User: The target is DNA polymerase III PolC-type from Methanococcus.

Target sequence: MYVFLDTETTGLHPGQIAQLSYLVTDEDLNLKKVFNQYYSVDHMSRSAAKVHGLTMEILDELSNGMTFEDTVDEVREDLEDSVIIGHNISFDIRFLKAEFERLGPEYVPKDKFCTMFHFTPICKLPGQKRYKRPKLVELMEFLEQCPNEGLEFTKKAYGCSEVGFHDARYDTGILYLCYKKGVLMNHIKKD

Starting minibinder: QEFDEEFDEIYEDLLTGDFDDILEEAQENGFDEEEVYKRLEEIFSIDDRKEFKKELKEFFEEVEQ

This is the structural model for those sequences.
Amino acid sequence: MYVFLDTETTGLHPGQIAQLSYLVTDEDLNLKKVFNQYYSVDHMSRSAAKVHGLTMEILDELSNGMTFEDTVDEVREDLEDSVIIGHNISFDIRFLKAEFERLGPEYVPKDKFCTMFHFTPICKLPGQKRYKRPKLVELMEFLEQCPNEGLEFTKKAYGCSEVGFHDARYDTGILYLCYKKGVLMNHIKKD
Amino acid sequence: QEFDEEFDEIYEDLLTGDFDDILEEAQENGFDEEEVYKRLEEIFSIDDRKEFKKELKEFFEEVEQ
Repeated sequence: MYVFLDTETTGLHPGQIAQLSYLVTDEDLNLKKVFNQYYSVDHMSRSAAKVHGLTMEILDELSNGMTFEDTVDEVREDLEDSVIIGHNISFDIRFLKAEFERLGPEYVPKDKFCTMFHFTPICKLPGQKRYKRPKLVELMEFLEQCPNEGLEFTKKAYGCSEVGFHDARYDTGILYLCYKKGVLMNHIKKD
Repeated sequence: QEFDEEFDEIYEDLLTGDFDDILEEAQENGFDEEEVYKRLEEIFSIDDRKEFKKELKEFFEEVEQ
């Protein structure tokens, strides 16, 4: 199974996860499961809230008081035997590891695929000493992935009427579409 | 003000993993990535704008050495 994953977090350093969104697919990239959960958290960096808009008060309302512990068994099962795919996925994995460590056994992904590192030598964006690592939006532009198609896919997949560009659901949806396009354009080789 | 907008862009880039050059430079110079994120979070928590700018500039210079 593949898991396309993005998080919104309480800051740059773990911390807690404020929103966890992912898509589970088979190896043919057929969608099998969607997951989106907001969590109540113990703190929130002012700077992080300014970026994603998730204050502690908003999270309490959206989560209905749920915490990462309330979903930990489902999340562990979904991630355990899967390749975890994301844009700069190591950032998200650090937060997942921190959350799992507080609750039980250490989390170790089976495997990971970082679209940022994979596409750095492909996008060839100008950098100082080497190619610049692409932002997700820059990867989207390189692959000619339509942002509006990403919004419509995300709304349909998650069954929601509203999603913003800084919502982990959108980033997960666009990530999945970019990955599929990377396979189609022969930038990503599937076994 | 305008300075706040510039700093927000830097933090947003870091939060989304797009501030790559500073993280890559830090790794090349032997800095631990988790300690870099922790230090940047501390710097971005500074309320005084003059102190914040000074600490951020000094950090970038340290990492690039």

Reply: Every structure and effect described here is predicted, and none rests on measurement.

User: Would you keep the Y11W+E12F+Y37Q variant or drop it?

Reply: Drop it; predicted binding suffers badly. In the starting design, Tyr11 rests against the target's Leu12, Ser47 and Ala48, Glu12 hydrogen-bonds to target His166, and Tyr37 lies against target Leu12, Phe91 and Arg94. The variant cannot be placed reliably, so the responsible substitution is unclear.

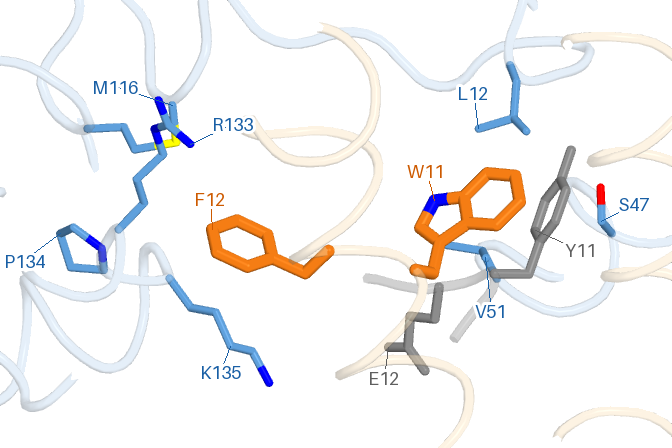
Y11W and E12F near target Leu12, Ser47 and Val51, with old side chains gray, new ones orange and target residues blue. These views use one predicted model apiece and draw its polar contacts as dashes; the description keeps to bonds found in a majority of the models.

User: Is E12W+L15Q an improvement or a regression?

Reply: A predicted regression, with no dependable binding mode. Binder Leu15 sits among the target's nonpolar Leu12, Val51 and Phe91, where glutamine may fit poorly. The third possibility to keep in mind is that this variant also carries F44Y, at a position that only grazes target Ser47; together with the bulky Trp12, that prevents blaming Gln15 alone.

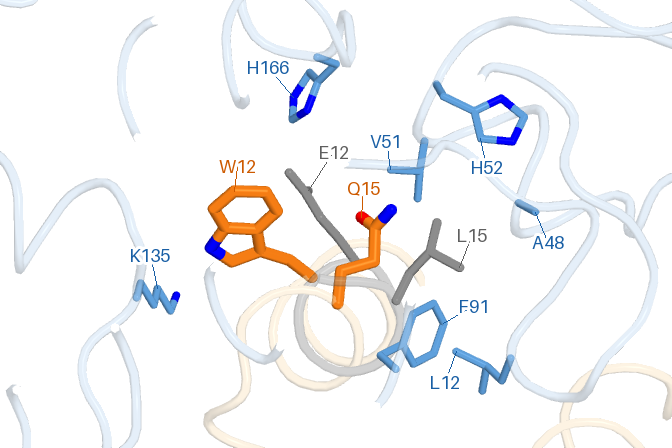
E12W and L15Q overlaid on the earlier pose, near target Leu12, Val51, Phe91 and His166.

User: Briefly: D8K+D18L and binding?

Reply: Impairs it, by prediction. Binder Asp8 forms a salt bridge with target Lys50, and Asp18 lies against target Lys135. Removing acids beside these lysines plausibly costs attraction, though the variant's placement is too uncertain to tell.

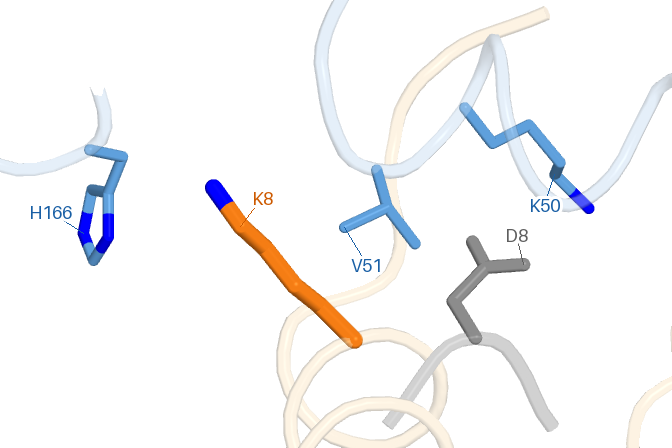
D8K beside target Lys50, Val51 and His166.

User: If we introduced E25N+Y37W+K38Q, should we expect the binder to improve?

Reply: No, expect a decline. The substitutions remove the acid paired with target Lys129, enlarge the ring beside target Leu12 and Phe91, and replace the lysine against target His13. No trustworthy pose emerges to separate their effects.

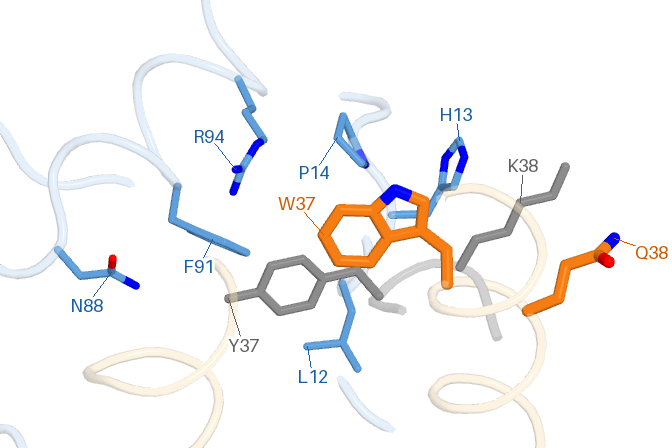
Y37W and K38Q near target Leu12, His13, Phe91 and Arg94.

User: Keep F19L+E28R or drop it?

Reply: Either way; predicted binding hardly shifts, so the starting design remains the current lead. Binder Leu19 reaches target Phe91, whereas Phe19 had no stable contact, but Arg28 gives up Glu28's salt bridge to target Arg130. Gain and loss may cancel.

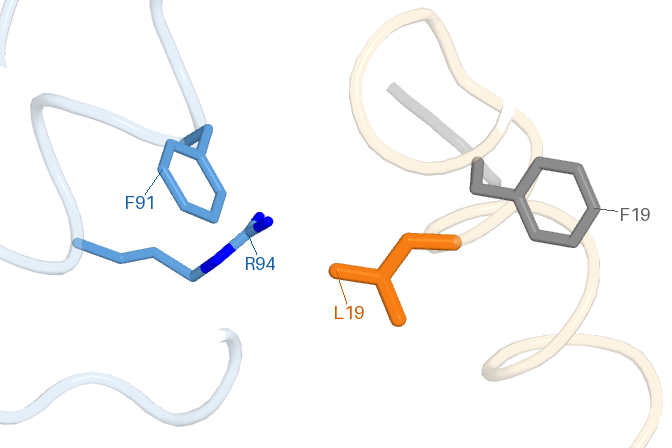
F19L near target Phe91 and Arg94, with the old binder overlaid on the new pose.

User: Is T16N+F19L+S45D an improvement or a regression?

Reply: A large predicted improvement, and it becomes the current lead. Binder Thr16 only brushed target Asn88; Asn16 hydrogen-bonds to the backbone of target Pro134 and rests on Lys135. Leu19 nestles against target Leu12 and Phe91, and Asp45's backbone gains a hydrogen bond to target Arg46. The first helix also changes its grip: Asp4 and Phe7 now meet target Lys50, and Asp8 no longer packs there. Since F19L was neutral alongside E28R, credit belongs to the combination.

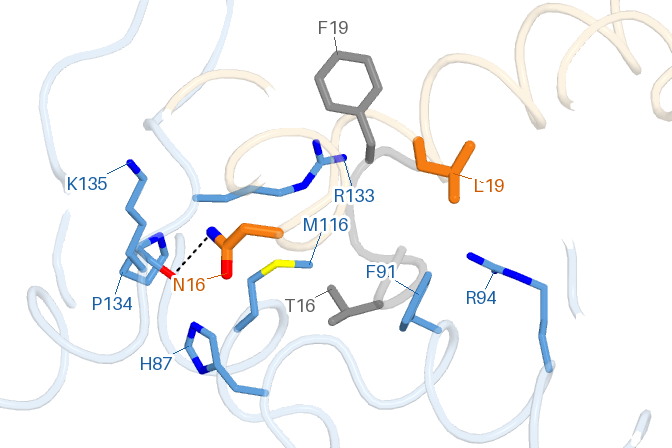
T16N and F19L near target Phe91, Pro134 and Lys135, with the old binder overlaid on the new pose.

User: Briefly: E41D+D47N and binding?

Reply: Impairs it in the model. Binder position 41 touches the target only lightly with either acid. The likelier cost is neutralizing Asp47, which reduces its salt bridge with target Arg46 to a faint contact.

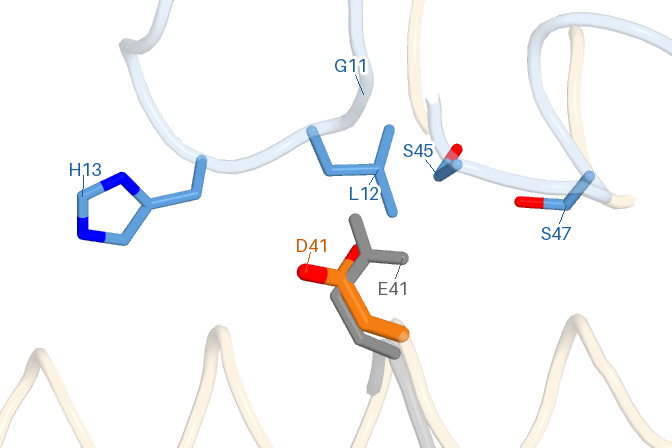
E41D near target Leu12, His13 and Ser45.

User: Should we expect D8K+L14F to improve the binder?

Reply: Yes, improvement is expected, and both substitutions join the current lead. Binder Lys8 lies against target Val51, which Asp8 only skimmed. Phe14 keeps Leu14's contact with target Leu12, and binder Phe44 now reaches that leucine too. D8K was in a losing variant earlier, but Asp8 then paired with target Lys50. With that role passed to Asp4, the acid may be dispensable.

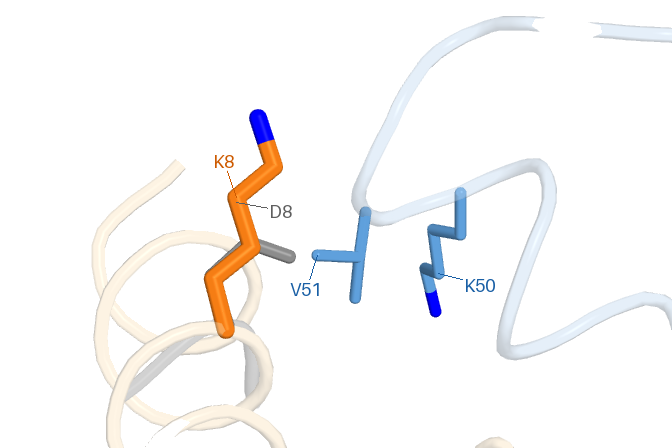
D8K beside target Lys50 and Val51.

User: Would you keep L19V+E41S?

Reply: Drop it; predicted binding falls sharply. Binder Val19 loses Leu19's hold on target Leu12 and Phe91, probably because it is too short. Ser41 gains a hydrogen bond to the backbone of target His13, but binder Asp20 loses its bond to target Asn88.

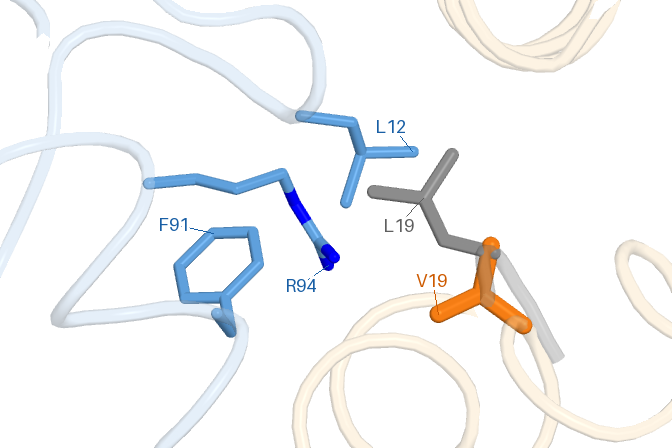
L19V near target Leu12, Phe91 and Arg94.

User: Is D21S+F44W+D47Q an improvement or a regression?

Reply: A large predicted regression. Binder Ser21 gives up Asp21's salt bridges to target Arg130 and Arg133, and Gln47 keeps only a hydrogen bond to target Arg46. Trp44 still meets target Leu12, so the lost charge pairing seems the likelier cause.

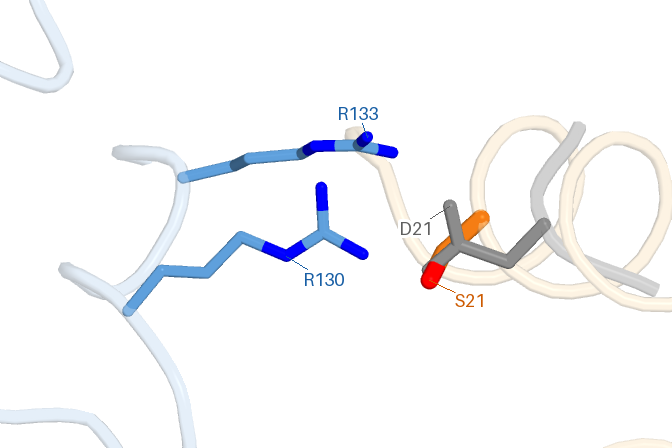
D21S beside target Arg130 and Arg133.

User: Briefly: L15T+E34R+D47E and binding?

Reply: Impairs it severely, with no credible pose predicted. In the current lead, Leu15 rests on target Phe91, Glu34 hydrogen-bonds to target His13, and Asp47 pairs with target Arg46. Threonine offers less nonpolar surface and Arg34 reverses a charge; either could hurt, as could the longer acid at 47.

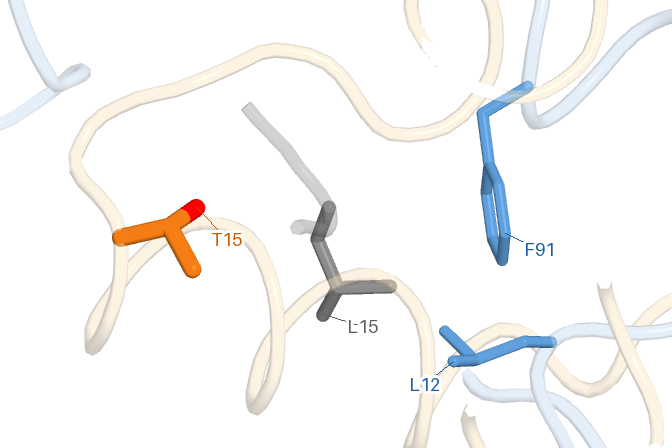
L15T overlaid on the earlier pose, near target Leu12 and Phe91.

User: If we introduced L15V+D21N+L23F, should we expect improvement?

Reply: No, expect a steep decline. Binder Val15 preserves the contact with target Phe91 and the backbone bond to target Asn88, while Phe23 loses a marginal touch on target Arg94. Asn21 still hydrogen-bonds to target Arg130 and Arg133, but lacks aspartate's charge, which may matter here. Binder Leu19 also slips off target Leu12, and Asp20 loses its bond to target Asn88.

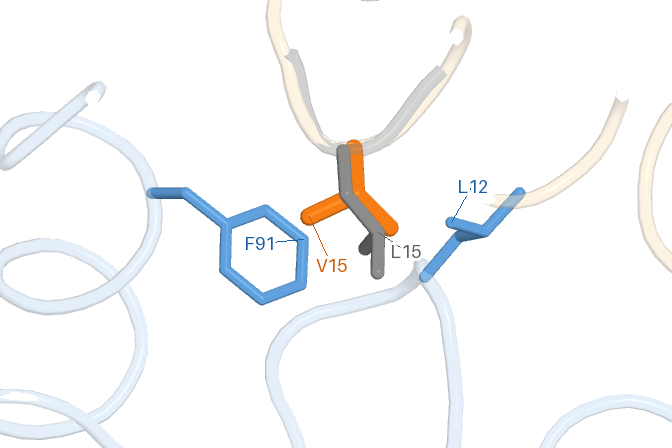
L15V near target Leu12 and Phe91.

User: Keep L19M+E34D or drop it?

Reply: Drop it; predicted binding suffers greatly. Binder Asp34 retains the hydrogen bond to target His13, but Met19 leaves target Phe91 and only grazes Leu12 and Arg94. Binder Asp20 again loses target Asn88. This suggests that position 19 needs leucine's branched shape as well as a nonpolar side chain.

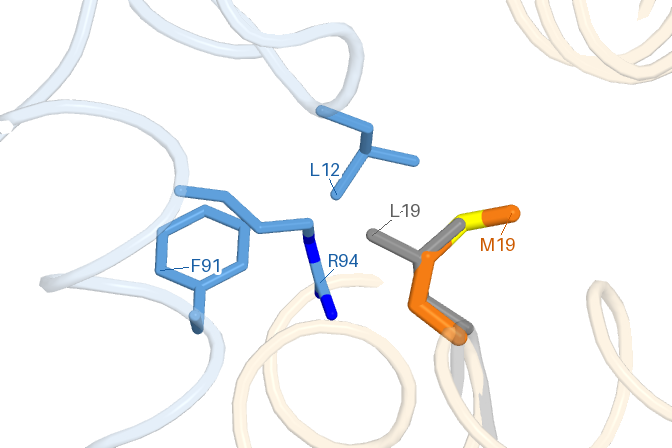
L19M near target Leu12, Phe91 and Arg94.

User: Is K8A+Y37E+D45G an improvement or a regression?

Reply: A severe predicted regression, without a reliable pose. Binder Tyr37 covers target Leu12, His13 and Pro14, which a charged glutamate would probably do poorly. Ala8 also shortens the side chain against target Val51, and Gly45 may loosen the helix that bonds to target Arg46.

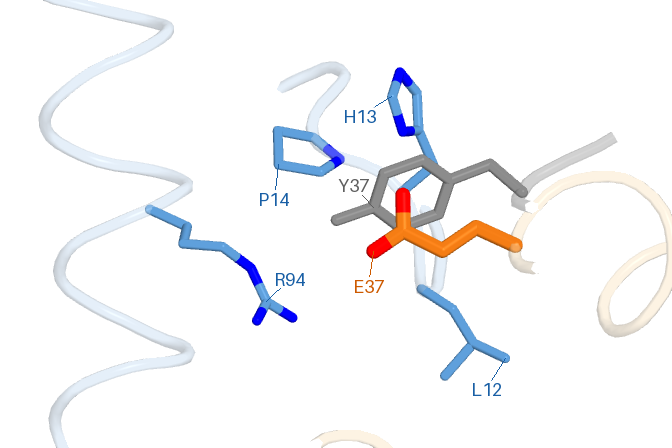
Y37E near target Leu12, His13 and Pro14.

User: Briefly: D4K+L19Q+D21Q and binding?

Reply: Impairs it heavily in the prediction, and the binder shifts position. Its Lys4 brings positive charge close to target Arg46, Gln19 loses the packing on target Leu12 and Phe91, and Gln21 forfeits the salt bridges to target Arg130 and Arg133. Each could contribute.

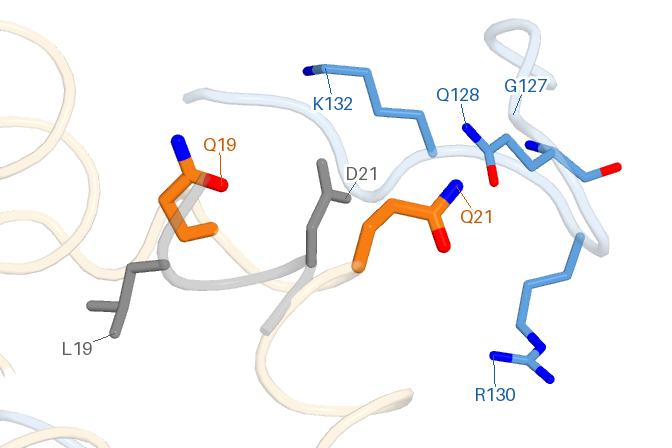
D21Q and L19Q with target Gly127, Gln128, Arg130 and Lys132, and the old binder overlaid on the new pose.

User: Should we expect Y11W+D45E+D47W to improve the binder?

Reply: No, expect a decline. Binder Trp11 keeps the tyrosine's contacts and adds target Gly11, while Glu45 trades the backbone bond to target Arg46 for hydrogen bonds to target Ser47. Trp47, however, loses the salt bridge to target Arg46, and the added contacts apparently do not compensate.

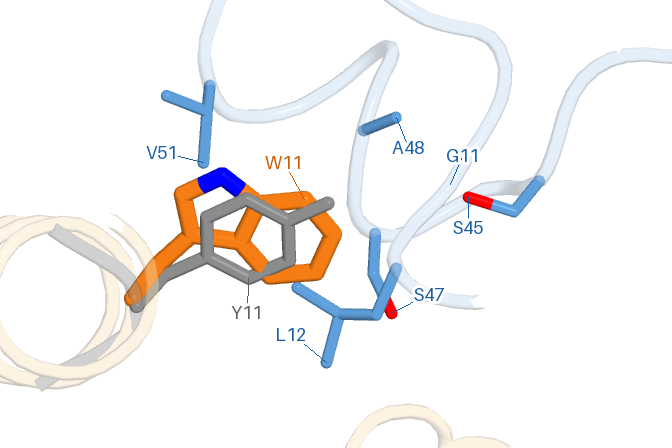
Y11W near target Gly11, Leu12, Ser47, Ala48 and Val51.

User: Would you keep E2D+D18L+E58A?

Reply: Keep it; predicted binding improves, making it the current lead. The contacts do little to explain why. Binder positions 2 and 58 have no lasting target contact, and Leu18, like Asp18 before it, only brushes target Arg133. Elsewhere, binder Phe44 gains contact with target Ser47.

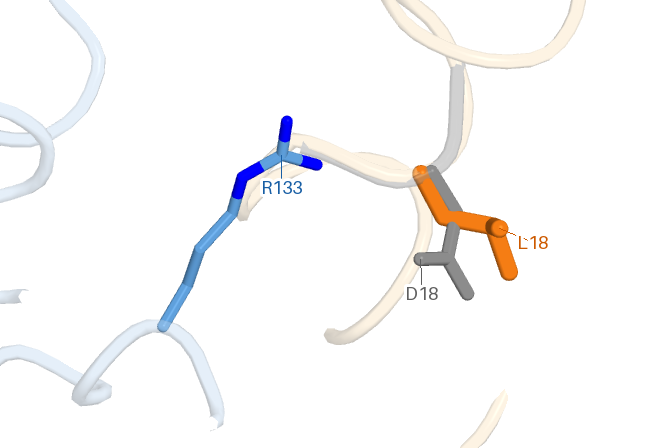
D18L beside target Arg133.

User: Which design is best overall?

Reply: This last one, carrying E2D+D8K+L14F+T16N+D18L+F19L+S45D+E58A. It is predicted to bind far better than the start, with a confidently modelled interface.

Final sequence: QDFDEEFKEIYEDFLNGLLDDILEEAQENGFDEEEVYKRLEEIFDIDDRKEFKKELKAFFEEVEQ

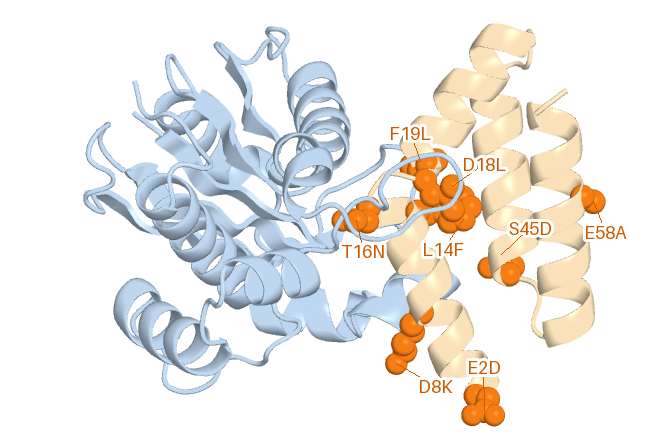
The final complex, with the target pale blue, the binder pale orange and side chains that differ from the start as orange spheres.

User: What does this target want from a binder?

Reply: The predictions favor a nonpolar cluster around target Leu12 and Phe91, built from binder Tyr11, Phe14, Leu15, Leu19, Tyr37 and Phe44, with Phe7 and Lys8 extending it toward target Lys50 and Val51. Position 19 appears to want leucine, since variants with valine, methionine or glutamine all fare far worse.

Around that cluster, they favor acids facing the target's basic residues: binder Asp4 with Lys50, Asp13 with Lys135, Asp20 with Arg94, Asp21 with Arg133 and Asp47 with Arg46. Hydrogen bonds complete the fit, notably from binder Asn16 to target Pro134's backbone, Asp20 to target Asn88 and Glu34 to target His13.

The predictions argue against neutralizing binder positions 21 or 47, placing positive charge at 4, or putting polar side chains at 15 or 19 or giving up Tyr37. Every variant introducing tryptophan also loses ground. Because the substitutions all come in groups, these preferences remain inferences.